# Substitutions in a minibinder against a YlxR domain-containing protein

The binder covers a surface of helices, strands and loops on a YlxR domain-containing protein from Lachnospiraceae, where nonpolar side chains lie among acidic and basic ones. All structures and binding effects described here are model predictions, and experiments might show something different.

Target sequence: MAKKIPMRQCIGCGEMKSKKEMIRVLRTDEQGIILDATGRKNGRGAYICPDPECMRKARKSRGLDRAFKMPVPDEIYDSLTKEIEVFE

Starting binder, 92 residues: SFDEVERVVKRMSFSKEFKEVVKLVRELYEKGLSEKDAEKIIRRIKKLIKKLNPAERIILMRLMRRYLKKQEYLQKIYKRLKRALHRLKKNQ

Folding the sequences together gives this model.
């Protein structure tokens, strides 16, 4: 029996989308904050569209700060934005 | 540059299949391939994209727009791969 894929809100644009359509932003012990397009790394994280504009919106709204319950420096947001921009 | 693309692909977490597709797109973009060799690469990409999740397919679509769509001699290849990705979206 196939199950429906859970929906999550993008921390950038605020739209509800399937988890599988978004990339995760994970806080890890080993690598710090990373982008995960597989959805298979352990842990929970924030979800964001694979669109650099959504990360720019998250920076303005401090979406990662809320999701991780800690301050996230602007340079981290900028680095994550640049990683997504590479595909544009 | 494609070098930057591959660096980011290693930094982010992507599937093995996505990493292979990126290398194949690079071959189409950078090499003057015969029609026969390009066809082999296209068939391999079509098999691999079936294993990608929707986020990876969206990112791949953007990559192909950047590197394949803008080159006149690659436009037929771009359109074929775009169509294949769209068919998979309808089947989810």
């Amino acid at each position: 029996m196939a199950k429906k894929i859970p929906m999550r809100q993008c921390i950038g644009c605020g739209e509800m989308k399937s988890k599988k359509e978004m990339i995760r932003v994970l806080r890890t012990d080993e690598q710090g904050i990373i982008l995960d397009a597989t959805g298979r790394k352990n842990g929970r994280g924030a979800y964001i569209c694979p669109d650099p504009e959504c990360m720019r919106k998250a920076r303005k709204s401090r979406g990662l700060d809320r999701a991780f319950k800690m301050p996230v420096p602007d340079e981290i947001y900028d680095s994550l934005t640049k990683e997504i921009e590479v595909f544009e | 540059s494609f070098d930057e693309v591959e660096r980011v692909v290693k930094r982010m977490s992507f599937s093995k299949e996505f990493k292979e597709v990126v290398k194949l797109v690079r071959e189409l973009y950078e090499k003057g391939l015969s029609e026969k060799d390009a066809e082999k690469i296209i068939r391999r990409i079509k098999k691999l994209i079936k294993k990608l999740n929707p986020a990876e397919r969206i990112i791949l679509m953007r990559l192909m727009r950047r590197y394949l769509k803008k080159q006149e001699y690659l436009q037929k290849i771009y359109k074929r791969l775009k169509r294949a990705l769209h068919r998979l979206k309808k089947n989810q």

The binder's first and fourth helices meet around the target's F87. The loop after the first helix runs along target residues L35 to A37, and the start of the fourth helix lies against the target's K20, E21 and P50. Each variant carries one substitution and is compared with the parent sequence, the best design up to that point.

## 1. I to L at position 59

With I to L at position 59, in the binder's fourth helix, the modelled interaction is essentially unchanged. Leucine rests against the target's P50 and F87, as isoleucine does. The two side chains match in size and nonpolar character, and the site seems to accept either branching pattern. The parent sequence keeps I59.

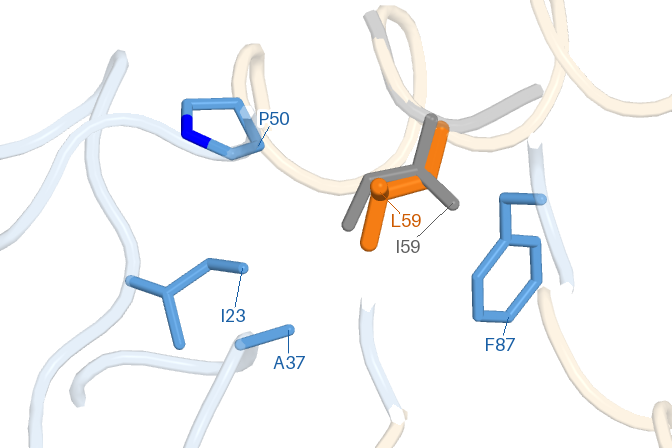
I to L at position 59 near target I23, A37, P50 and F87, with the old side chain in gray, the new one in orange and target residues in blue. The close-ups each come from a single predicted structure, whose polar contacts are dashed; some don't hold up in repeat predictions, and the text doesn't count them.

## 2. S to N at position 13

S to N at position 13 leaves the modelled interaction about the same. In this binder loop, serine makes backbone hydrogen bonds with the target's L35 and A37 and also bonds to D36. Asparagine keeps the D36 bond but pairs with target T38, while the binder's M12 takes over the backbone bond to A37. One network apparently substitutes for the other, and S13 stays.

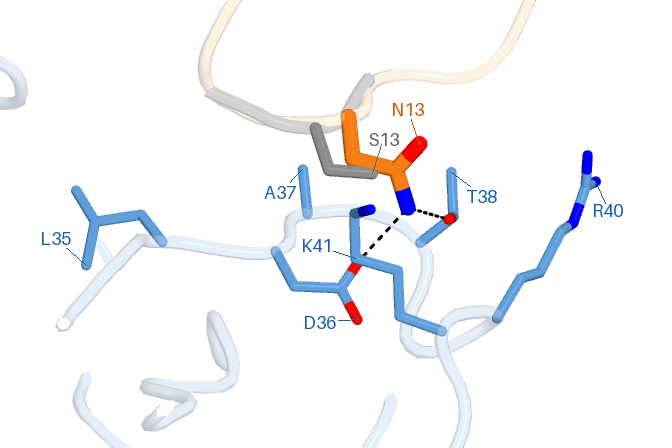
S to N at position 13, with target L35, D36, A37, T38, R40 and K41.

## 3. R to V at position 62

R to V at position 62 makes the modelled interaction far weaker. From the fourth helix, arginine hydrogen-bonds to the backbone of target P50, forms salt bridges with D51 and E88, and touches F87. Short, uncharged valine cannot supply those polar links, which probably explains the loss, although the variant has no reliable placement to inspect. R62 is retained.

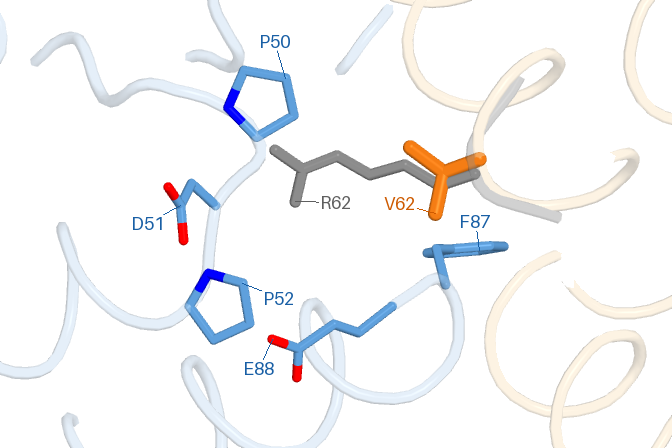
R to V at position 62, with target P50, D51, P52, F87 and E88.

## 4. F to I at position 14

The modelled interaction gets weaker with F to I at position 14. Phenylalanine extends from the binder loop to the target's A37 and F87, whereas isoleucine only grazes A37 and T38. The binder's M12 gains contact with F87, but this does not appear to replace the reach and broad face of the ring. The substitution is dropped.

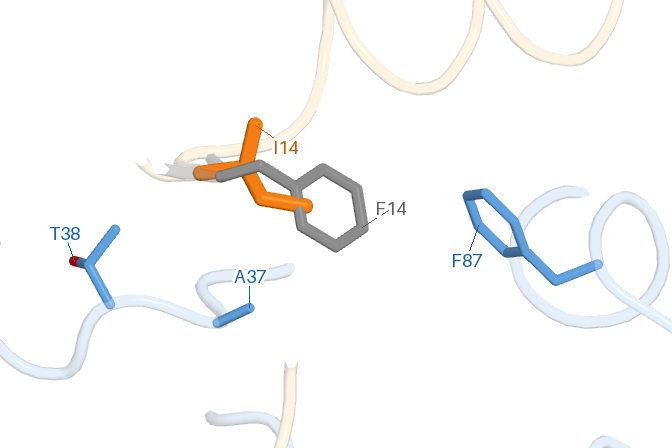
F to I at position 14, with target A37, T38 and F87.

## 5. P to F at position 54

P to F at position 54 has no clear effect on the modelled interaction. Proline, at the start of the fourth helix, touches the target's K20 and E21, while phenylalanine touches only E21. A salt bridge also appears between the binder's K90 and target E21. These charged neighbours presumably offer a large ring little to gain, and P54 remains.

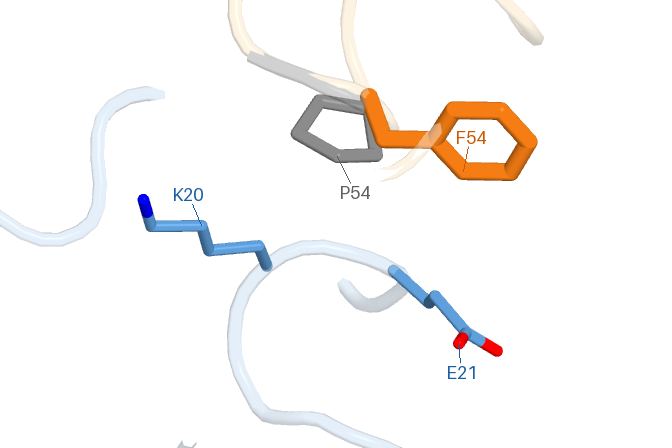
P to F at position 54, with target K20 and E21.

## 6. S to H at position 13

After S to H at position 13, the modelled interaction holds steady. Histidine preserves the backbone bonds to target L35 and A37 and lies against D36, T38 and K41, but lacks serine's hydrogen bond to D36. Together with the asparagine variant, this suggests that the site tolerates different polar side chains while the loop's backbone stays paired with the target. Serine is kept.

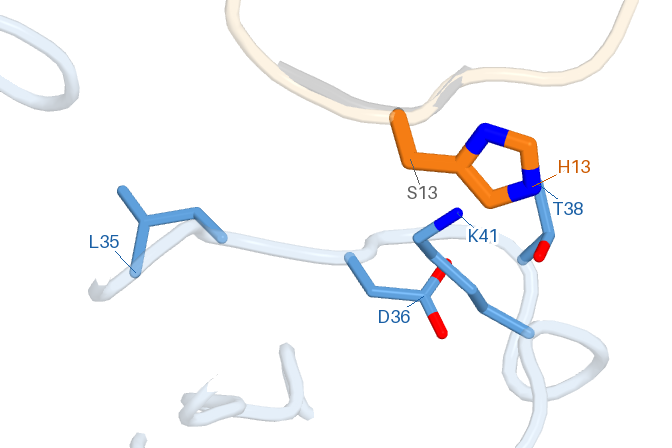
S to H at position 13, with target L35, D36, T38 and K41.

## 7. I to H at position 59

I to H at position 59 weakens the modelled interaction sharply. Isoleucine's contacts with target P50 and F87 give way to a complex that cannot be placed with confidence. Since leucine is tolerated here, the likely problem is a rigid, polar ring in a space suited to an aliphatic side chain. The parent sequence is unchanged.

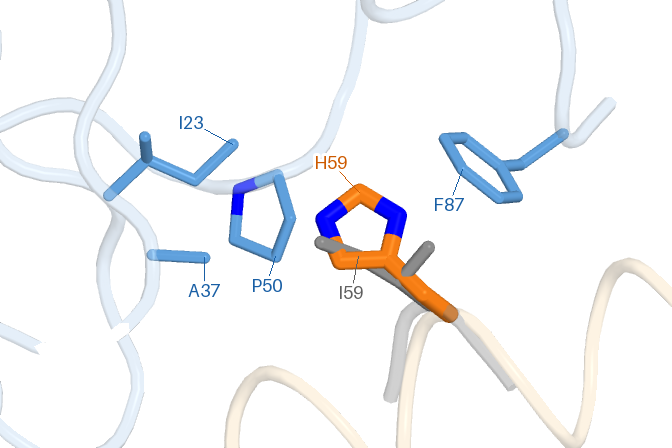
I to H at position 59, with target I23, A37, P50 and F87.

## 8. N to E at position 53

With N to E at position 53, in the loop before the fourth helix, the modelled interaction gets stronger. Asparagine hydrogen-bonds to the backbone of target A37 and T38, whereas glutamate simply lies against T38, so the contacts alone do not explain the gain. The negative charge may suit the nearby target K20 and R40, though no salt bridge to them appears in this variant. It becomes the parent sequence.

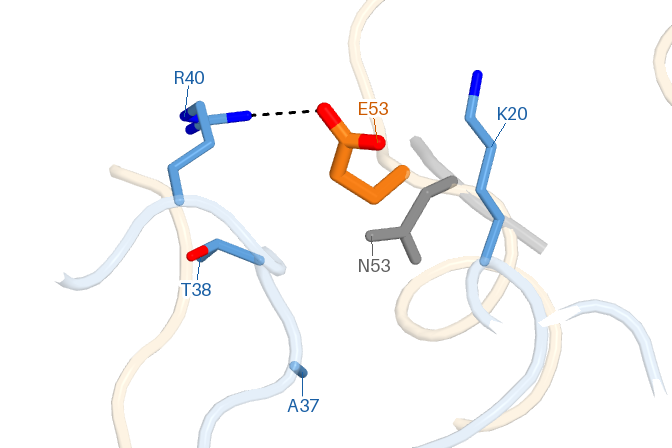
N to E at position 53, with target K20, A37, T38 and R40.

## 9. F to T at position 14

F to T at position 14 leaves a much weaker modelled interaction. Threonine loses the ring's contacts with target A37 and F87 and just brushes T38. The binder's V8 and V9 also lose F87, and its S13 loses the backbone bond to L35, although M12 and A55 make new contacts. As with isoleucine, the smaller residue seems unable to fill the site, and its polarity may add to the cost. F14 stays.

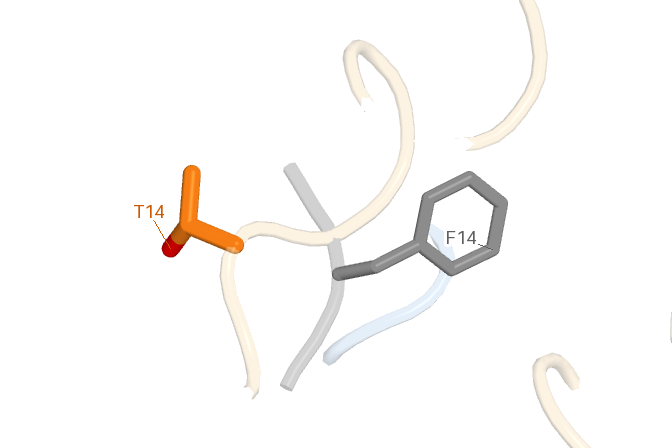
F to T at position 14, with the old binder laid onto the new pose and no target residue near enough to draw.

## 10. Q to D at position 92

Q to D at position 92 makes no appreciable difference to the modelled interaction. This is the binder's last residue, and neither side chain keeps a stable contact with the target. The added charge is probably too remote from the interface to matter, and it is not carried forward.

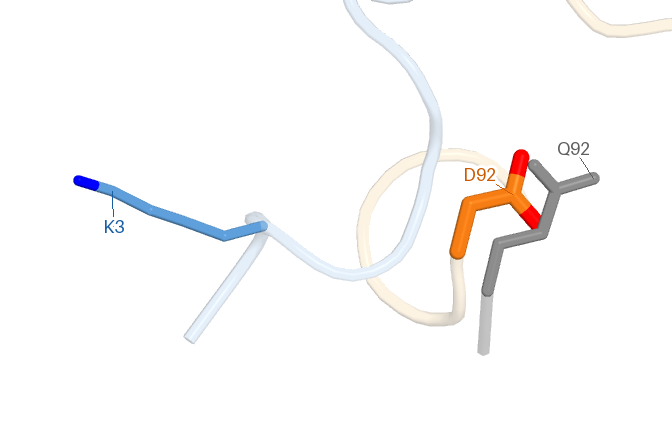
Q to D at position 92, with target K3.

## 11. V to M at position 9

The modelled interaction stays level with V to M at position 9, in the first helix. Both residues touch the target's F87. The binder's V5 and F18 gain contact with that ring while its R62 loses it, so the longer side chain appears to redistribute the packing without improving it. V9 is retained.

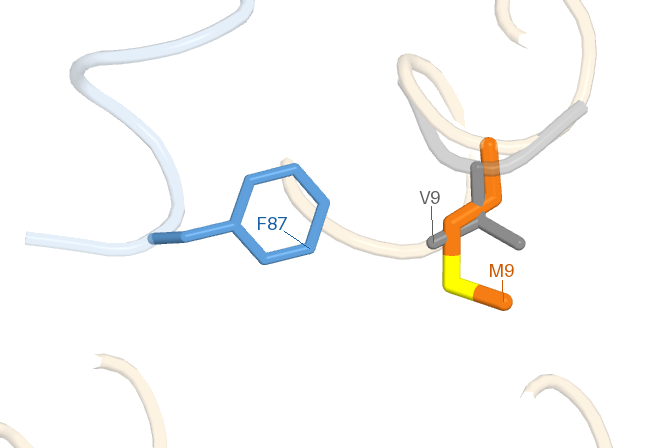
V to M at position 9, with target F87.

## 12. R to M at position 11

R to M at position 11 scarcely alters the modelled interaction. Arginine, at the end of the first helix, forms a salt bridge with target E83 and a hydrogen bond to the backbone of I33. Methionine makes only glancing contact with E83. The lost links may be worth little because water competes for them, but with no gain the parent sequence keeps R11.

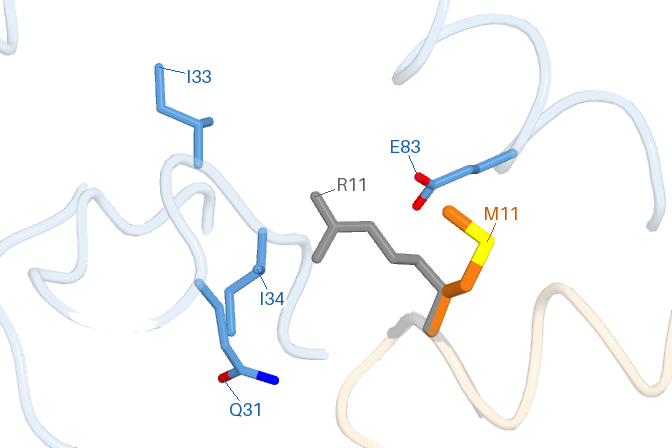
R to M at position 11, with target Q31, I33, I34 and E83.

## 13. M to L at position 12

With M to L at position 12, the modelled interaction becomes far weaker. Both loop residues contact the target's L35 and E83, and the binder's R62 even gains a salt bridge with target D51, so the contacts do not account for the result. Possibly the flexible, unbranched methionine fits a space that branched leucine cannot occupy comfortably. M12 is kept.

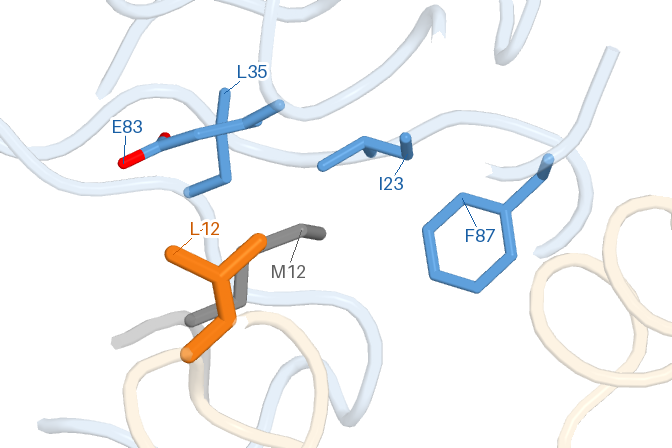
M to L at position 12, with target I23, L35, E83 and F87.

## 14. P to Q at position 54

Following P to Q at position 54, the modelled interaction is much as before. Glutamine touches target K20 and E21, just as proline does. With cyclic, aromatic and polar residues all performing alike, this position seems to make few demands on its side chain. Proline remains.

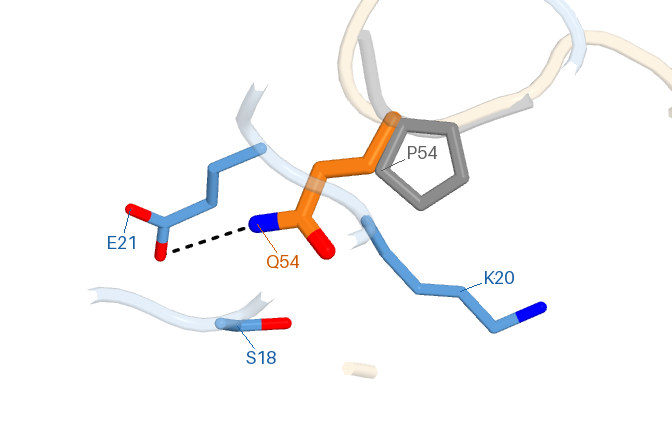
P to Q at position 54, with target S18, K20 and E21.

## 15. I to Y at position 58

I to Y at position 58, in the fourth helix, gives a weaker modelled interaction. Isoleucine touches the target's E21 and P50, but tyrosine keeps only P50. The binder's P54 also loses E21, and its R62 and L63 lose F87. The bulky ring may disturb how the helix sits, and the variant is set aside.

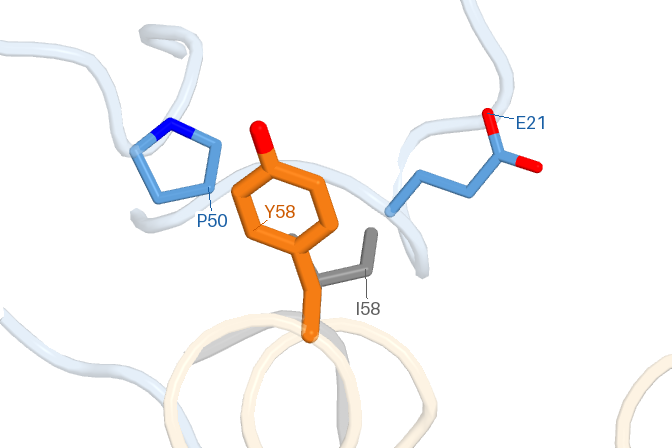
I to Y at position 58, with target E21 and P50.

## 16. I to L at position 58

For I to L at position 58, the modelled interaction is weaker. Leucine keeps the contacts with target E21 and P50. However, the binder's P54 and A55 lose E21, and A55 loses its backbone bond to K20 while gaining contact with A37. Because leucine is no larger than isoleucine, this result and the tyrosine one suggest that shape helps seat the helix. I58 stays.

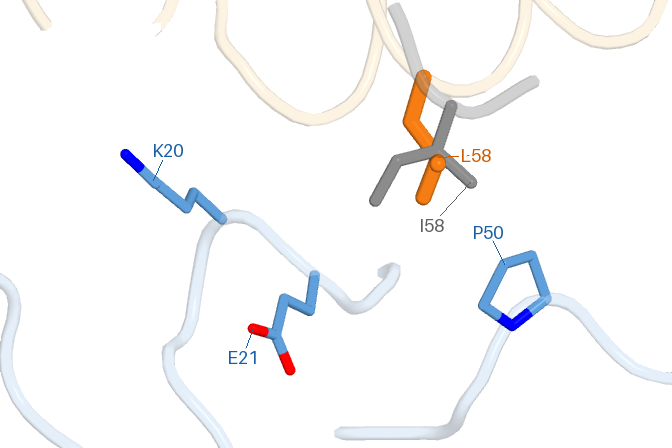
I to L at position 58, with target K20, E21 and P50.

## 17. V to P at position 8

The modelled interaction weakens with V to P at position 8. Proline touches the same target residues as valine, E83, V86 and F87, so the contacts offer no explanation. Proline lacks the backbone hydrogen that a helix needs, and it may strain the binder's first helix where it meets the target. Valine is retained.

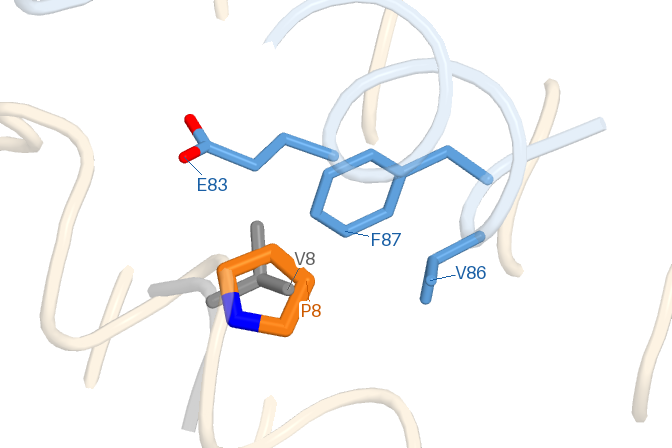
V to P at position 8, with target E83, V86 and F87.

## 18. A to M at position 55

A to M at position 55 strengthens the modelled interaction. Alanine, early in the fourth helix, touches target E21 and M22 and makes a backbone bond to K20. Methionine loses that bond but keeps both neighbours and extends to I23, A37 and P50. The binder's I58 loses E21 and P50, while its E53 gains R40 and its M12 gains F87. Filling a largely nonpolar recess probably outweighs the losses, and this variant becomes the parent sequence.

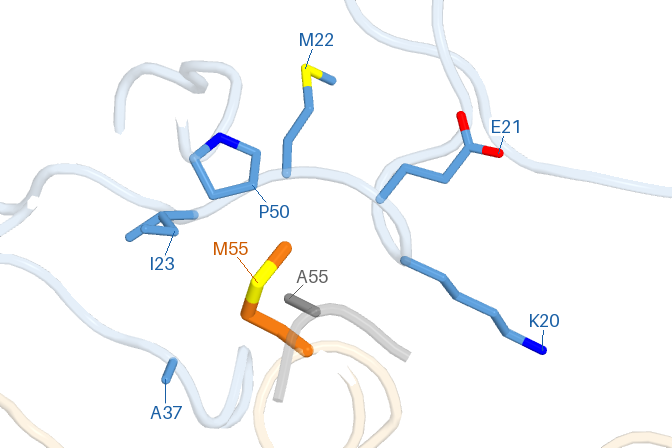
A to M at position 55, with target K20, E21, M22, I23, A37 and P50.

## 19. I to L at position 59

I to L at position 59, now alongside the binder's E53 and M55, leaves the modelled interaction about level. Either residue touches target F87. The binder's V8, V9 and M12 lose contact with that ring and its E4 gains target V86, with no clear net effect. Leucine again appears to be an equivalent nonpolar filling, and I59 is kept.

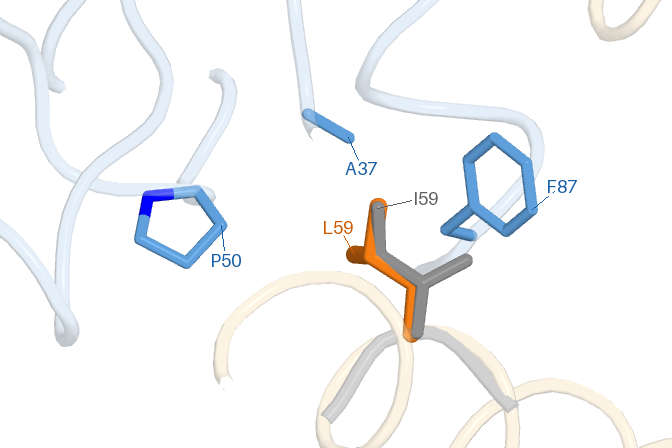
I to L at position 59 in the updated parent sequence, with target A37, P50 and F87.

## The final design

The best design carries N to E at position 53 and A to M at position 55. Its modelled interaction is stronger than that of the starting binder, and its interface is predicted with confidence. In this complex the binder's E53 forms a salt bridge with target R40.

Final binder: SFDEVERVVKRMSFSKEFKEVVKLVRELYEKGLSEKDAEKIIRRIKKLIKKLEPMERIILMRLMRRYLKKQEYLQKIYKRLKRALHRLKKNQ

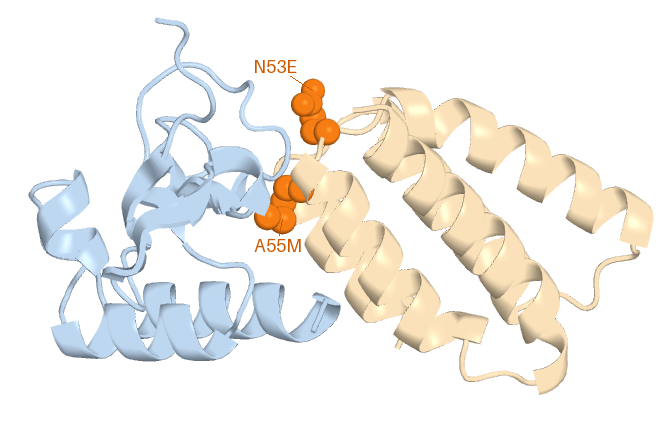
The whole final complex, with the target in pale blue, the binder in pale orange and the side chains that differ from the start as orange spheres.

## What this target wants from a binder

The predictions favor a nonpolar enclosure around the target's F87, built from binder positions 8, 9, 12, 14, 59 and 63. They prefer phenylalanine at 14, methionine at 12 and either isoleucine or leucine at 59. They also favor methionine at 55, reaching toward target I23, A37 and P50, and isoleucine at 58, although that position is tested only before M55 is introduced.

Among polar binder residues, the predictions favor glutamate at 53, near target R40, and arginine at 62, bonded to the backbone of target P50. The loop around binder position 13 stays paired with the target's backbone whether it carries serine, asparagine or histidine. Binder positions 9, 11, 54 and 92 also tolerate the substitutions tried.

The binder changes to avoid, as modelled, are smaller side chains at 14, leucine at 12, histidine at 59, valine at 62, leucine or tyrosine at 58, and proline at 8. Even an exchange between similar nonpolar residues can weaken predicted binding, so shape deserves as much attention as chemical class.